Biochemist: The target is a peptidase inhibitor family I36 protein from Amycolatopsis.

Target sequence: MRKLRWSHTVVATAAISFLWIGGTAQAAACAELGPDGYQTLKLGMTTQQAKATGEIVPYRGPDPGAGINPECGFYDLTDRPGRPGGLTVLVSPKLGVSYIEGYPGVRTPQGIGIGSTEEALRTAYPDWNPAEPGGQFVPVPENPNAFYEFNAGNGEVDHLGLRSVGQECIE

Starting nanobody, numbered sequentially along the chain: DVQLQESGGGLVQAGGSLRLSCAASGSTSSIRLMGWWRQAPGKEREFVARITRGGRTKLADSVKGRFTISIDSAENTLALQMNRLKPEDTAVYYCFALDRGLYWGQGTQVTVSS

The predicted pose of the binder on its target:
């Protein structure tokens, strides 16, 4: 005594697209914060040279406050995702472009960026030592006139910058 | 040094097209990128487009899909193809070249009438 009923085939699972579009790492080339700049933007460029690259737009926020020199030019990277007009580039009146901040998805040539583990950071940059004053700054191997700046919180990198030696725009 | 000479500006009806050219001469082998800025009446100069020696382009959002930048490296001639022109495209268009220095042309007037 067995009752046979038409069982519907397994409910078609929602068509889970294997195409998590742009989900393949190969489709999205990471931008690099290199030893002398970001894309066509280079440390030492004048404001007009930097604008000519198309890599910067004006900062549109409030007075950035303590730790930022108001005599410097304030700009944002054009390609940074999200609302334009943030503060990621500083231009010294004497040195030119002197600070470039990385955003999520930007990495150094050694593969370190926002979201990298602190362990990966220490392996790639063994001179990084946040316990010491100034230990957040690491010499750029290919550029003696620049430092990388790394901060980490909760075991992950949360800040990446490239800055000129002797710049006066940011503490 | 680098000398730049623009041509192709003029008066055009809205919806029309123009092609700007910029001839570069002098010490051109070190140029890393060339491009166009514009200055509309009463406004600051603004970036329009640039092309690197490797052929990578960047265009301002206001002109994407309407303008195309190209370069003939054999002739050192930069071009800006401007389609579907609007009255707000009215400006003086300046060619520029970037190597260690930044060089400018004298500008060419583009006027788009409605």

Structural biologist: All structures and binding effects discussed here are predicted by computation, not measured in a laboratory.

Biochemist: Round one is G54D, in the nanobody's CDR2. What happens?

Structural biologist: The variant is expected to be a stronger binder and becomes the current lead. The starting design has no reliable placement on the target, so there are no old contacts to compare. The new aspartate adds a negative charge and restricts the backbone more than glycine does, but it makes no consistent contact with the target, leaving the gain unexplained.

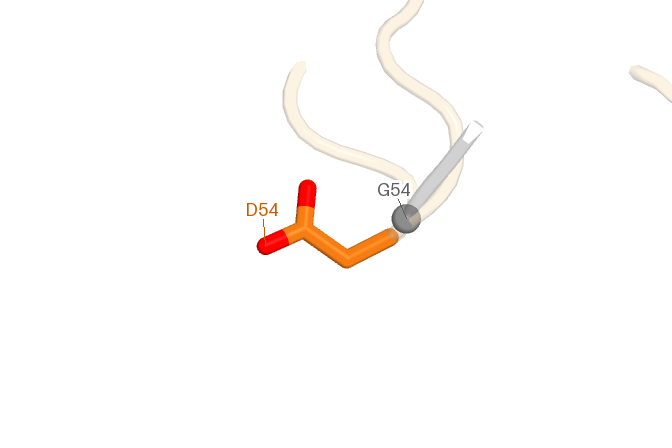
G54D, with no target residue near enough to draw; close-ups show the old side chain in gray, the new one in orange and any target residues in blue. Dashes in these pictures mark polar contacts in a single prediction; only those that persist from model to model count as bonds in the text.

Biochemist: What about L102K, in CDR3?

Structural biologist: That is expected to be a much weaker binder, so the current lead stays. The leucine rests against Q48 in a target helix, and with lysine the nanobody can no longer be placed with confidence. A compact, nonpolar side chain probably fits here better than a long, flexible, charged one.

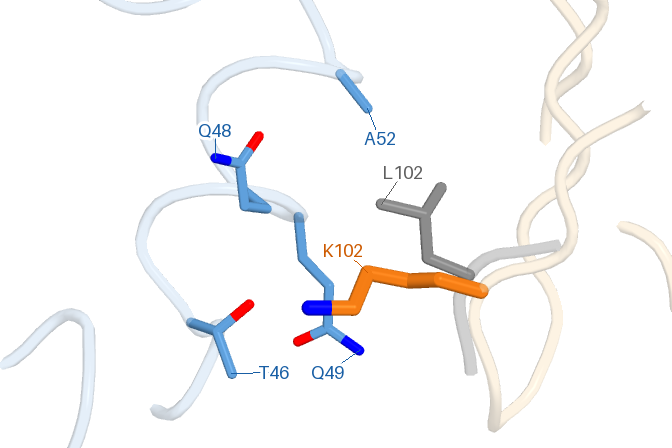
L102K laid onto the earlier pose, beside target T46, Q48, Q49 and A52.

Biochemist: And R100N, in the same loop?

Structural biologist: This one is expected to be a stronger binder, and it joins G54D in the current lead. Both arginine and asparagine hydrogen-bond to target Q49 through their own backbone, which is how the bond can survive a change of side chain. Shedding a long, charged group may help, but the unchanged contact does not tell us why.

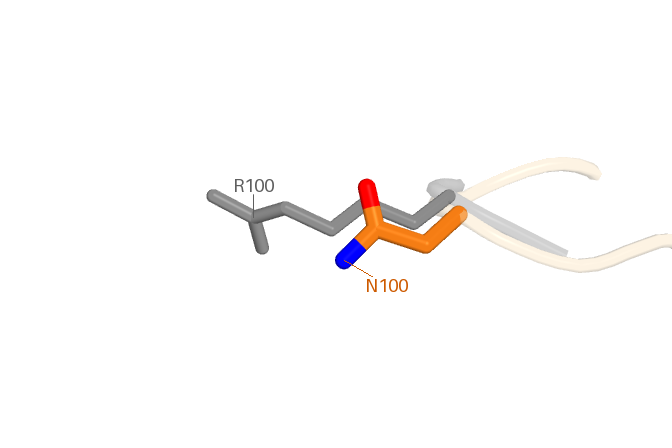
R100N, with no target residue close enough to be shown.

Biochemist: How does R32M fare, in CDR1?

Structural biologist: It is expected to be a far weaker binder and is dropped. The arginine only grazes target T40, K42 and M45, yet with methionine the predicted complex becomes uncertain. Methionine keeps much of the length while losing the charge and polarity. Such faint contacts hardly account for so large an effect.

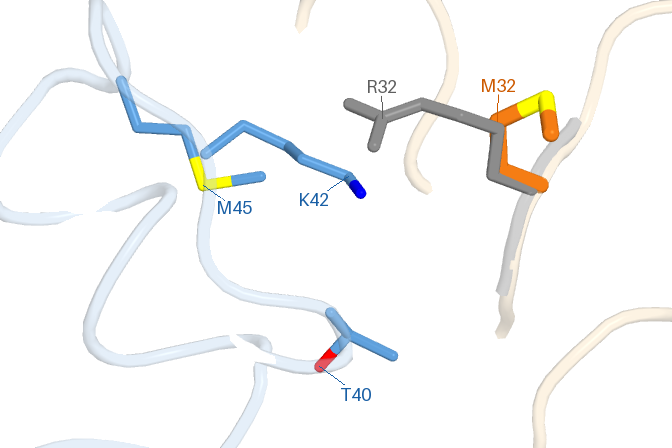
R32M superposed on the earlier pose, near target T40, K42 and M45.

Biochemist: What does R50G do in CDR2?

Structural biologist: The result is expected to be a weaker binder, so R50 stays. This arginine forms a salt bridge with target E55 and hydrogen-bonds to target T40 and the backbone of T53. Its broad, positively charged tip is well suited to reaching several partners at once, and glycine keeps none of them.

The nanobody also shifts. Its L33 and F47 come to rest against target T53, and its W37 gains a hydrogen bond to the backbone of target A52, while its K58 loses touch with target G54. Those new contacts apparently do not make up for the lost polar network.

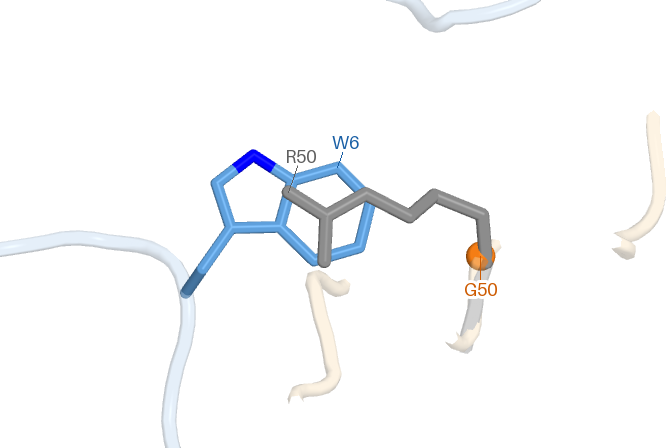
R50G, with the old binder laid onto the new pose and target W6 drawn.

Biochemist: Back in CDR1, what comes of R32I?

Structural biologist: It is expected to be a much weaker binder, and the current lead keeps its arginine. The light contact with target T40, K42 and M45 gives way to a complex with no dependable arrangement. Isoleucine is branched where methionine is linear, so the trouble may lie in their shared nonpolar character.

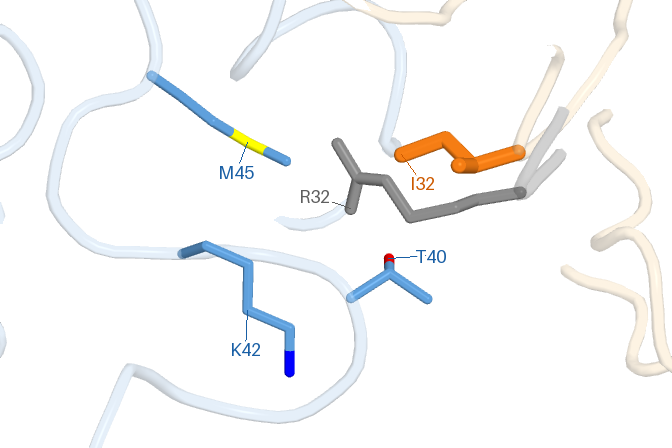
R32I alongside target T40, K42 and M45.

Biochemist: And R32V?

Structural biologist: This too is expected to be a weaker binder and is set aside, though the loss is smaller. Valine has no lasting contact with the target residues that arginine brushes. The pattern suggests that nonpolar side chains suit this position poorly, with the larger ones costing more.

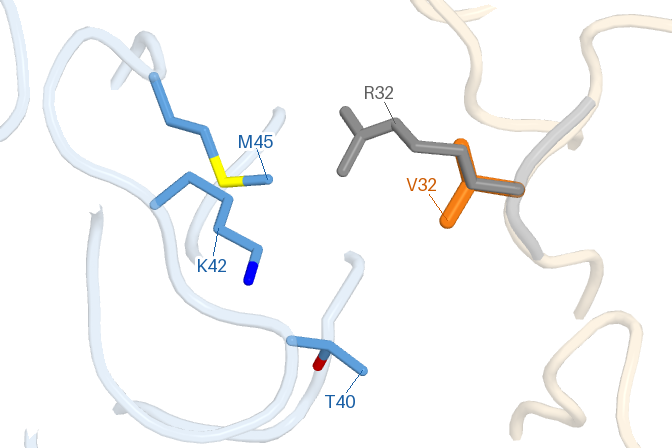
R32V in the neighborhood of target T40, K42 and M45.

Biochemist: What is the prediction for K58Q, in CDR2?

Structural biologist: The variant is expected to be a far weaker binder and is not kept. The lysine lies against target G54 and forms salt bridges with target E55 and D79, all in loops. With glutamine, no trustworthy placement emerges. Glutamine can donate hydrogen bonds but is shorter and neutral, so I infer that this acidic patch needs a positive charge with some reach.

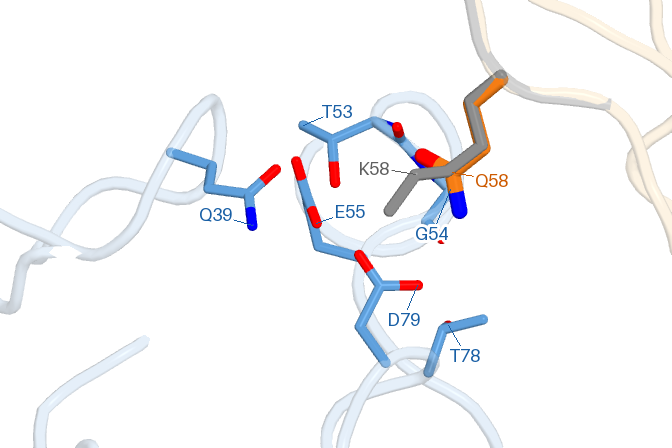
K58Q laid onto the earlier pose, with target Q39, T53, G54, E55, T78 and D79.

Biochemist: Returning to CDR3, how about L102F?

Structural biologist: That is expected to be a much weaker binder, so leucine remains. In the current lead it nestles against target Q48, Q49 and A52, whereas the phenylalanine variant has no convincing docked position. Taken with the lysine result, this suggests that being nonpolar is not enough. The helical surface seems to favor leucine's size and shape over a rigid ring.

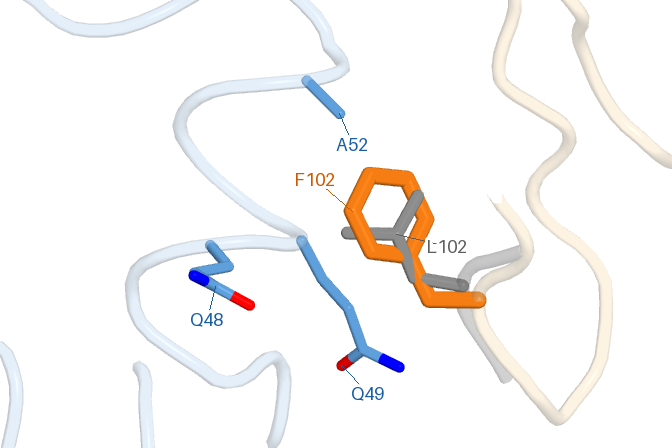
L102F superposed on the earlier pose, next to target Q48, Q49 and A52.

Biochemist: What follows from L98G, also in CDR3?

Structural biologist: Here the design is expected to be a far weaker binder, and the replacement is discarded. The leucine leans on target Q49, and with glycine the placement becomes doubtful. Glycine removes the packing surface and also loosens the backbone, and either could contribute.

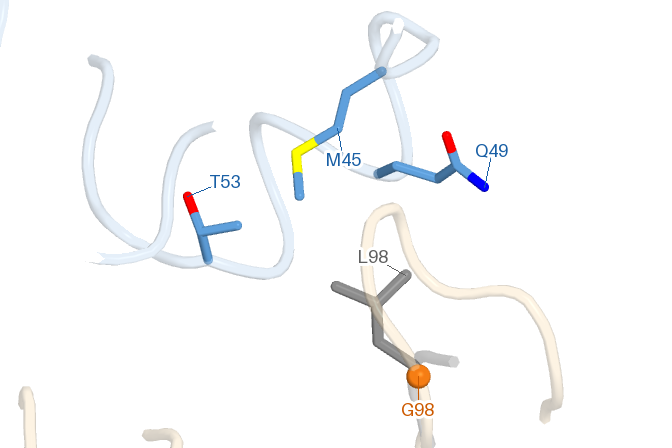
L98G laid onto the earlier pose, with target M45, Q49 and T53.

Biochemist: How does T52N do, in CDR2?

Structural biologist: It is expected to be a much weaker binder, leaving the current lead unchanged. The threonine makes only glancing contact with target T40, but the asparagine variant cannot be positioned reliably. Both residues are small and polar, so perhaps threonine's branched shape helps support the loop. The contact alone does not explain the loss.

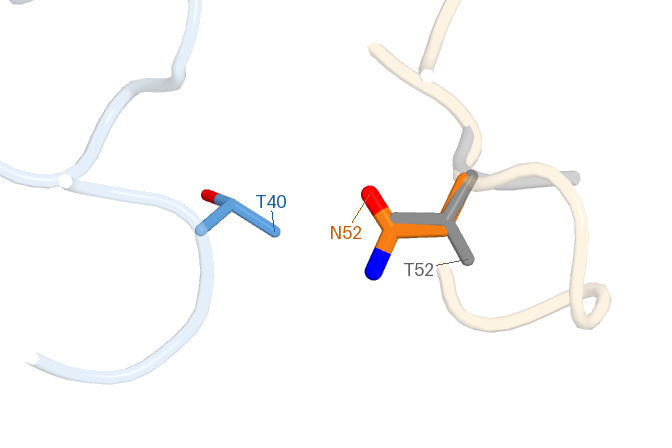
T52N superposed on the earlier pose, beside target T40.

Biochemist: And T52R?

Structural biologist: Again the variant is expected to be a far weaker binder, and threonine stays. The slight touch on target T40 is replaced by an unresolved complex. Since a modest polar residue and a long charged one both fare poorly, the cause may be the loss of threonine itself. A light contact is no guarantee that a position is free to change.

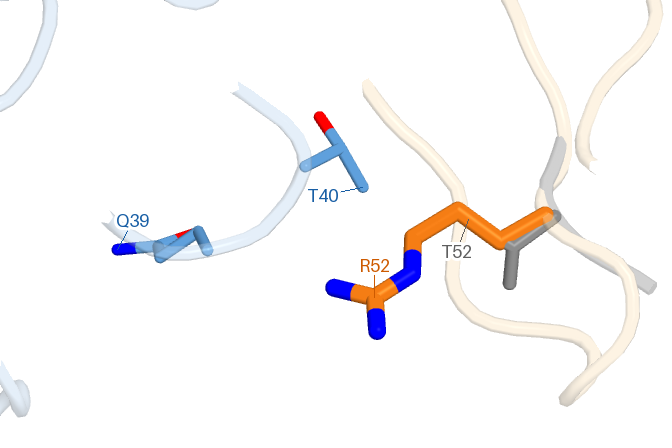
T52R laid onto the earlier pose, near target Q39 and T40.

Biochemist: This round pairs replacements in CDR1, S30N/R32S. What is the outcome?

Structural biologist: The pair is expected to give a stronger binder, and both enter the current lead. Position 30 has no persistent target contact as either serine or asparagine. At position 32, serine gives up arginine's faint contacts with target T40, K42 and M45, so no new interaction explains the gain.

Arginine is evidently dispensable in this setting, and a small polar residue may be tolerated where nonpolar ones are not. Neither replacement appears alone, however, so neither can take the credit.

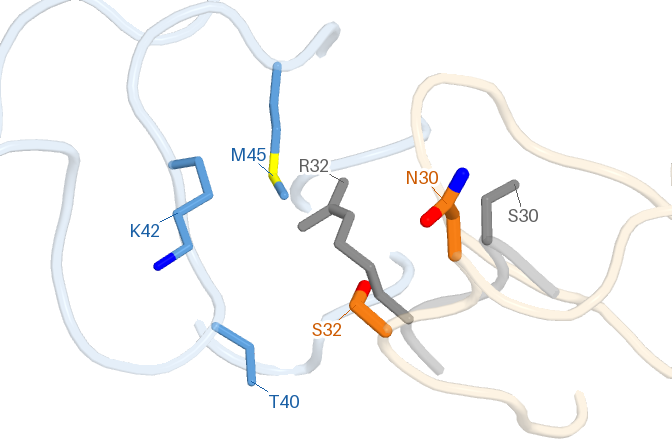
S30N/R32S, shown with target T40, K42 and M45.

Biochemist: What about F96T, at the base of CDR3?

Structural biologist: It is expected to be a stronger binder and is carried into the current lead. The phenylalanine sits against target A52, while threonine has no regular contact with the target. Elsewhere, the nanobody's L102 gains packing against target A52, and its R50 against target T53. Removing the bulky ring may let those side chains settle more closely onto the helix.

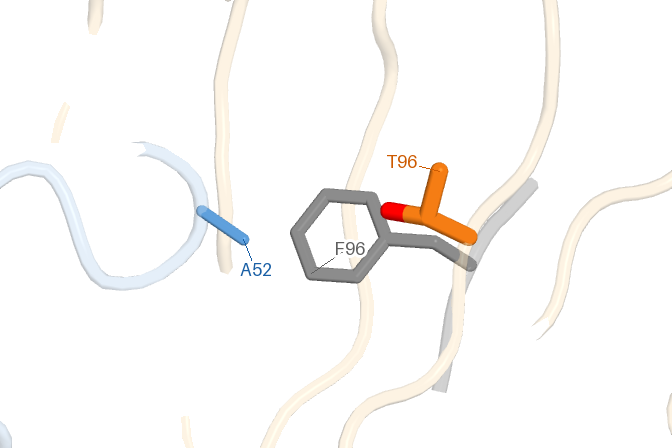
F96T next to target A52.

Biochemist: What happens with L33A, in CDR1?

Structural biologist: That is expected to be a much weaker binder, so the current lead holds. The leucine spans target T40 in a loop and T53 in the helix, and with alanine the predicted docking loses confidence. Threonines offer methyl groups for nonpolar packing, and alanine is probably too short to bridge them.

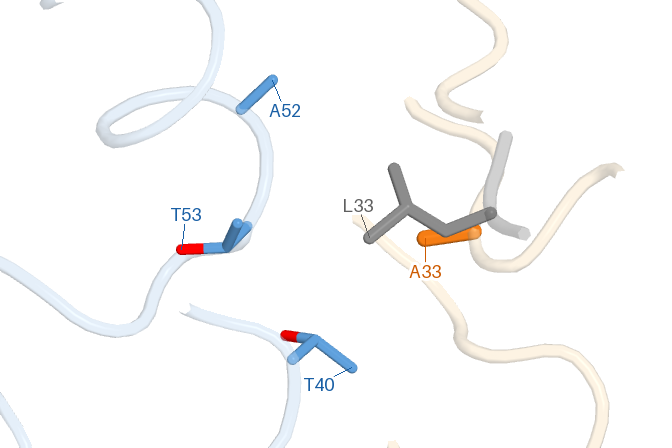
L33A with target T40, A52 and T53.

Biochemist: And L33E?

Structural biologist: It is also expected to be a far weaker binder, and leucine is retained. Glutamate still lies against target T40 and even adds a hydrogen bond to it, but the contact with target T53 disappears. The new bond probably cannot repay that lost packing and the cost of shielding a charge from water. Together with alanine, this points to a need for both reach and nonpolar character.

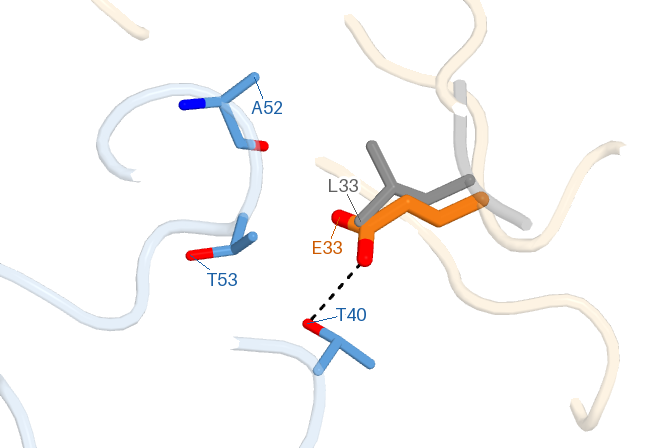
L33E with target T40, A52 and T53.

Biochemist: Which design comes out best overall?

Structural biologist: The one carrying S30N/R32S/G54D/F96T/R100N. It is expected to be a much stronger binder than the starting nanobody, although its predicted interface is only moderately confident.

Final sequence: DVQLQESGGGLVQAGGSLRLSCAASGSTSNISLMGWWRQAPGKEREFVARITRDGRTKLADSVKGRFTISIDSAENTLALQMNRLKPEDTAVYYCTALDNGLYWGQGTQVTVSS

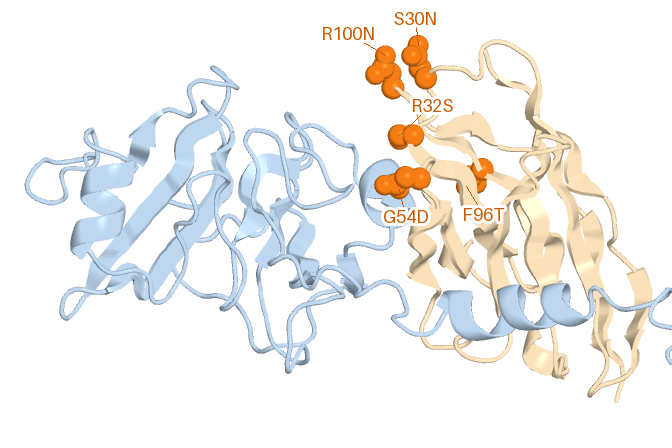
The whole final complex, with the target in pale blue, the nanobody in pale orange and the side chains that differ from the start as orange spheres.

Biochemist: So what does this target want from a binder?

Structural biologist: The predictions favor nonpolar packing along its helix, with positive charges facing the adjoining acidic loops. On the nanobody, L33 bridges target T40 and T53, L98 meets target Q49, and L102 covers target Q48 and A52. Leucine beats every alternative tried at those positions. Framework W37 lies against target K51 and A52, and F47 against target A52 and G54, though neither is tested by replacement.

The polar side favors long, basic side chains: the nanobody's R50 for target T40, T53 and E55, and its K58 for target E55 and D79. Its position 100 bonds to target Q49 through the backbone, with asparagine preferred to arginine, and its position 96 does better with a small threonine than with phenylalanine. D54 and the N30/S32 pair are favored without any clear contact to explain them.

The predictions argue against removing the charge at nanobody positions 50 or 58, shrinking the leucines at 33 or 98, and putting a charge at 33 or 102 or a ring at 102. They also disfavor nonpolar residues at 32 and exchanging T52 for asparagine or arginine, however lightly those positions meet the target.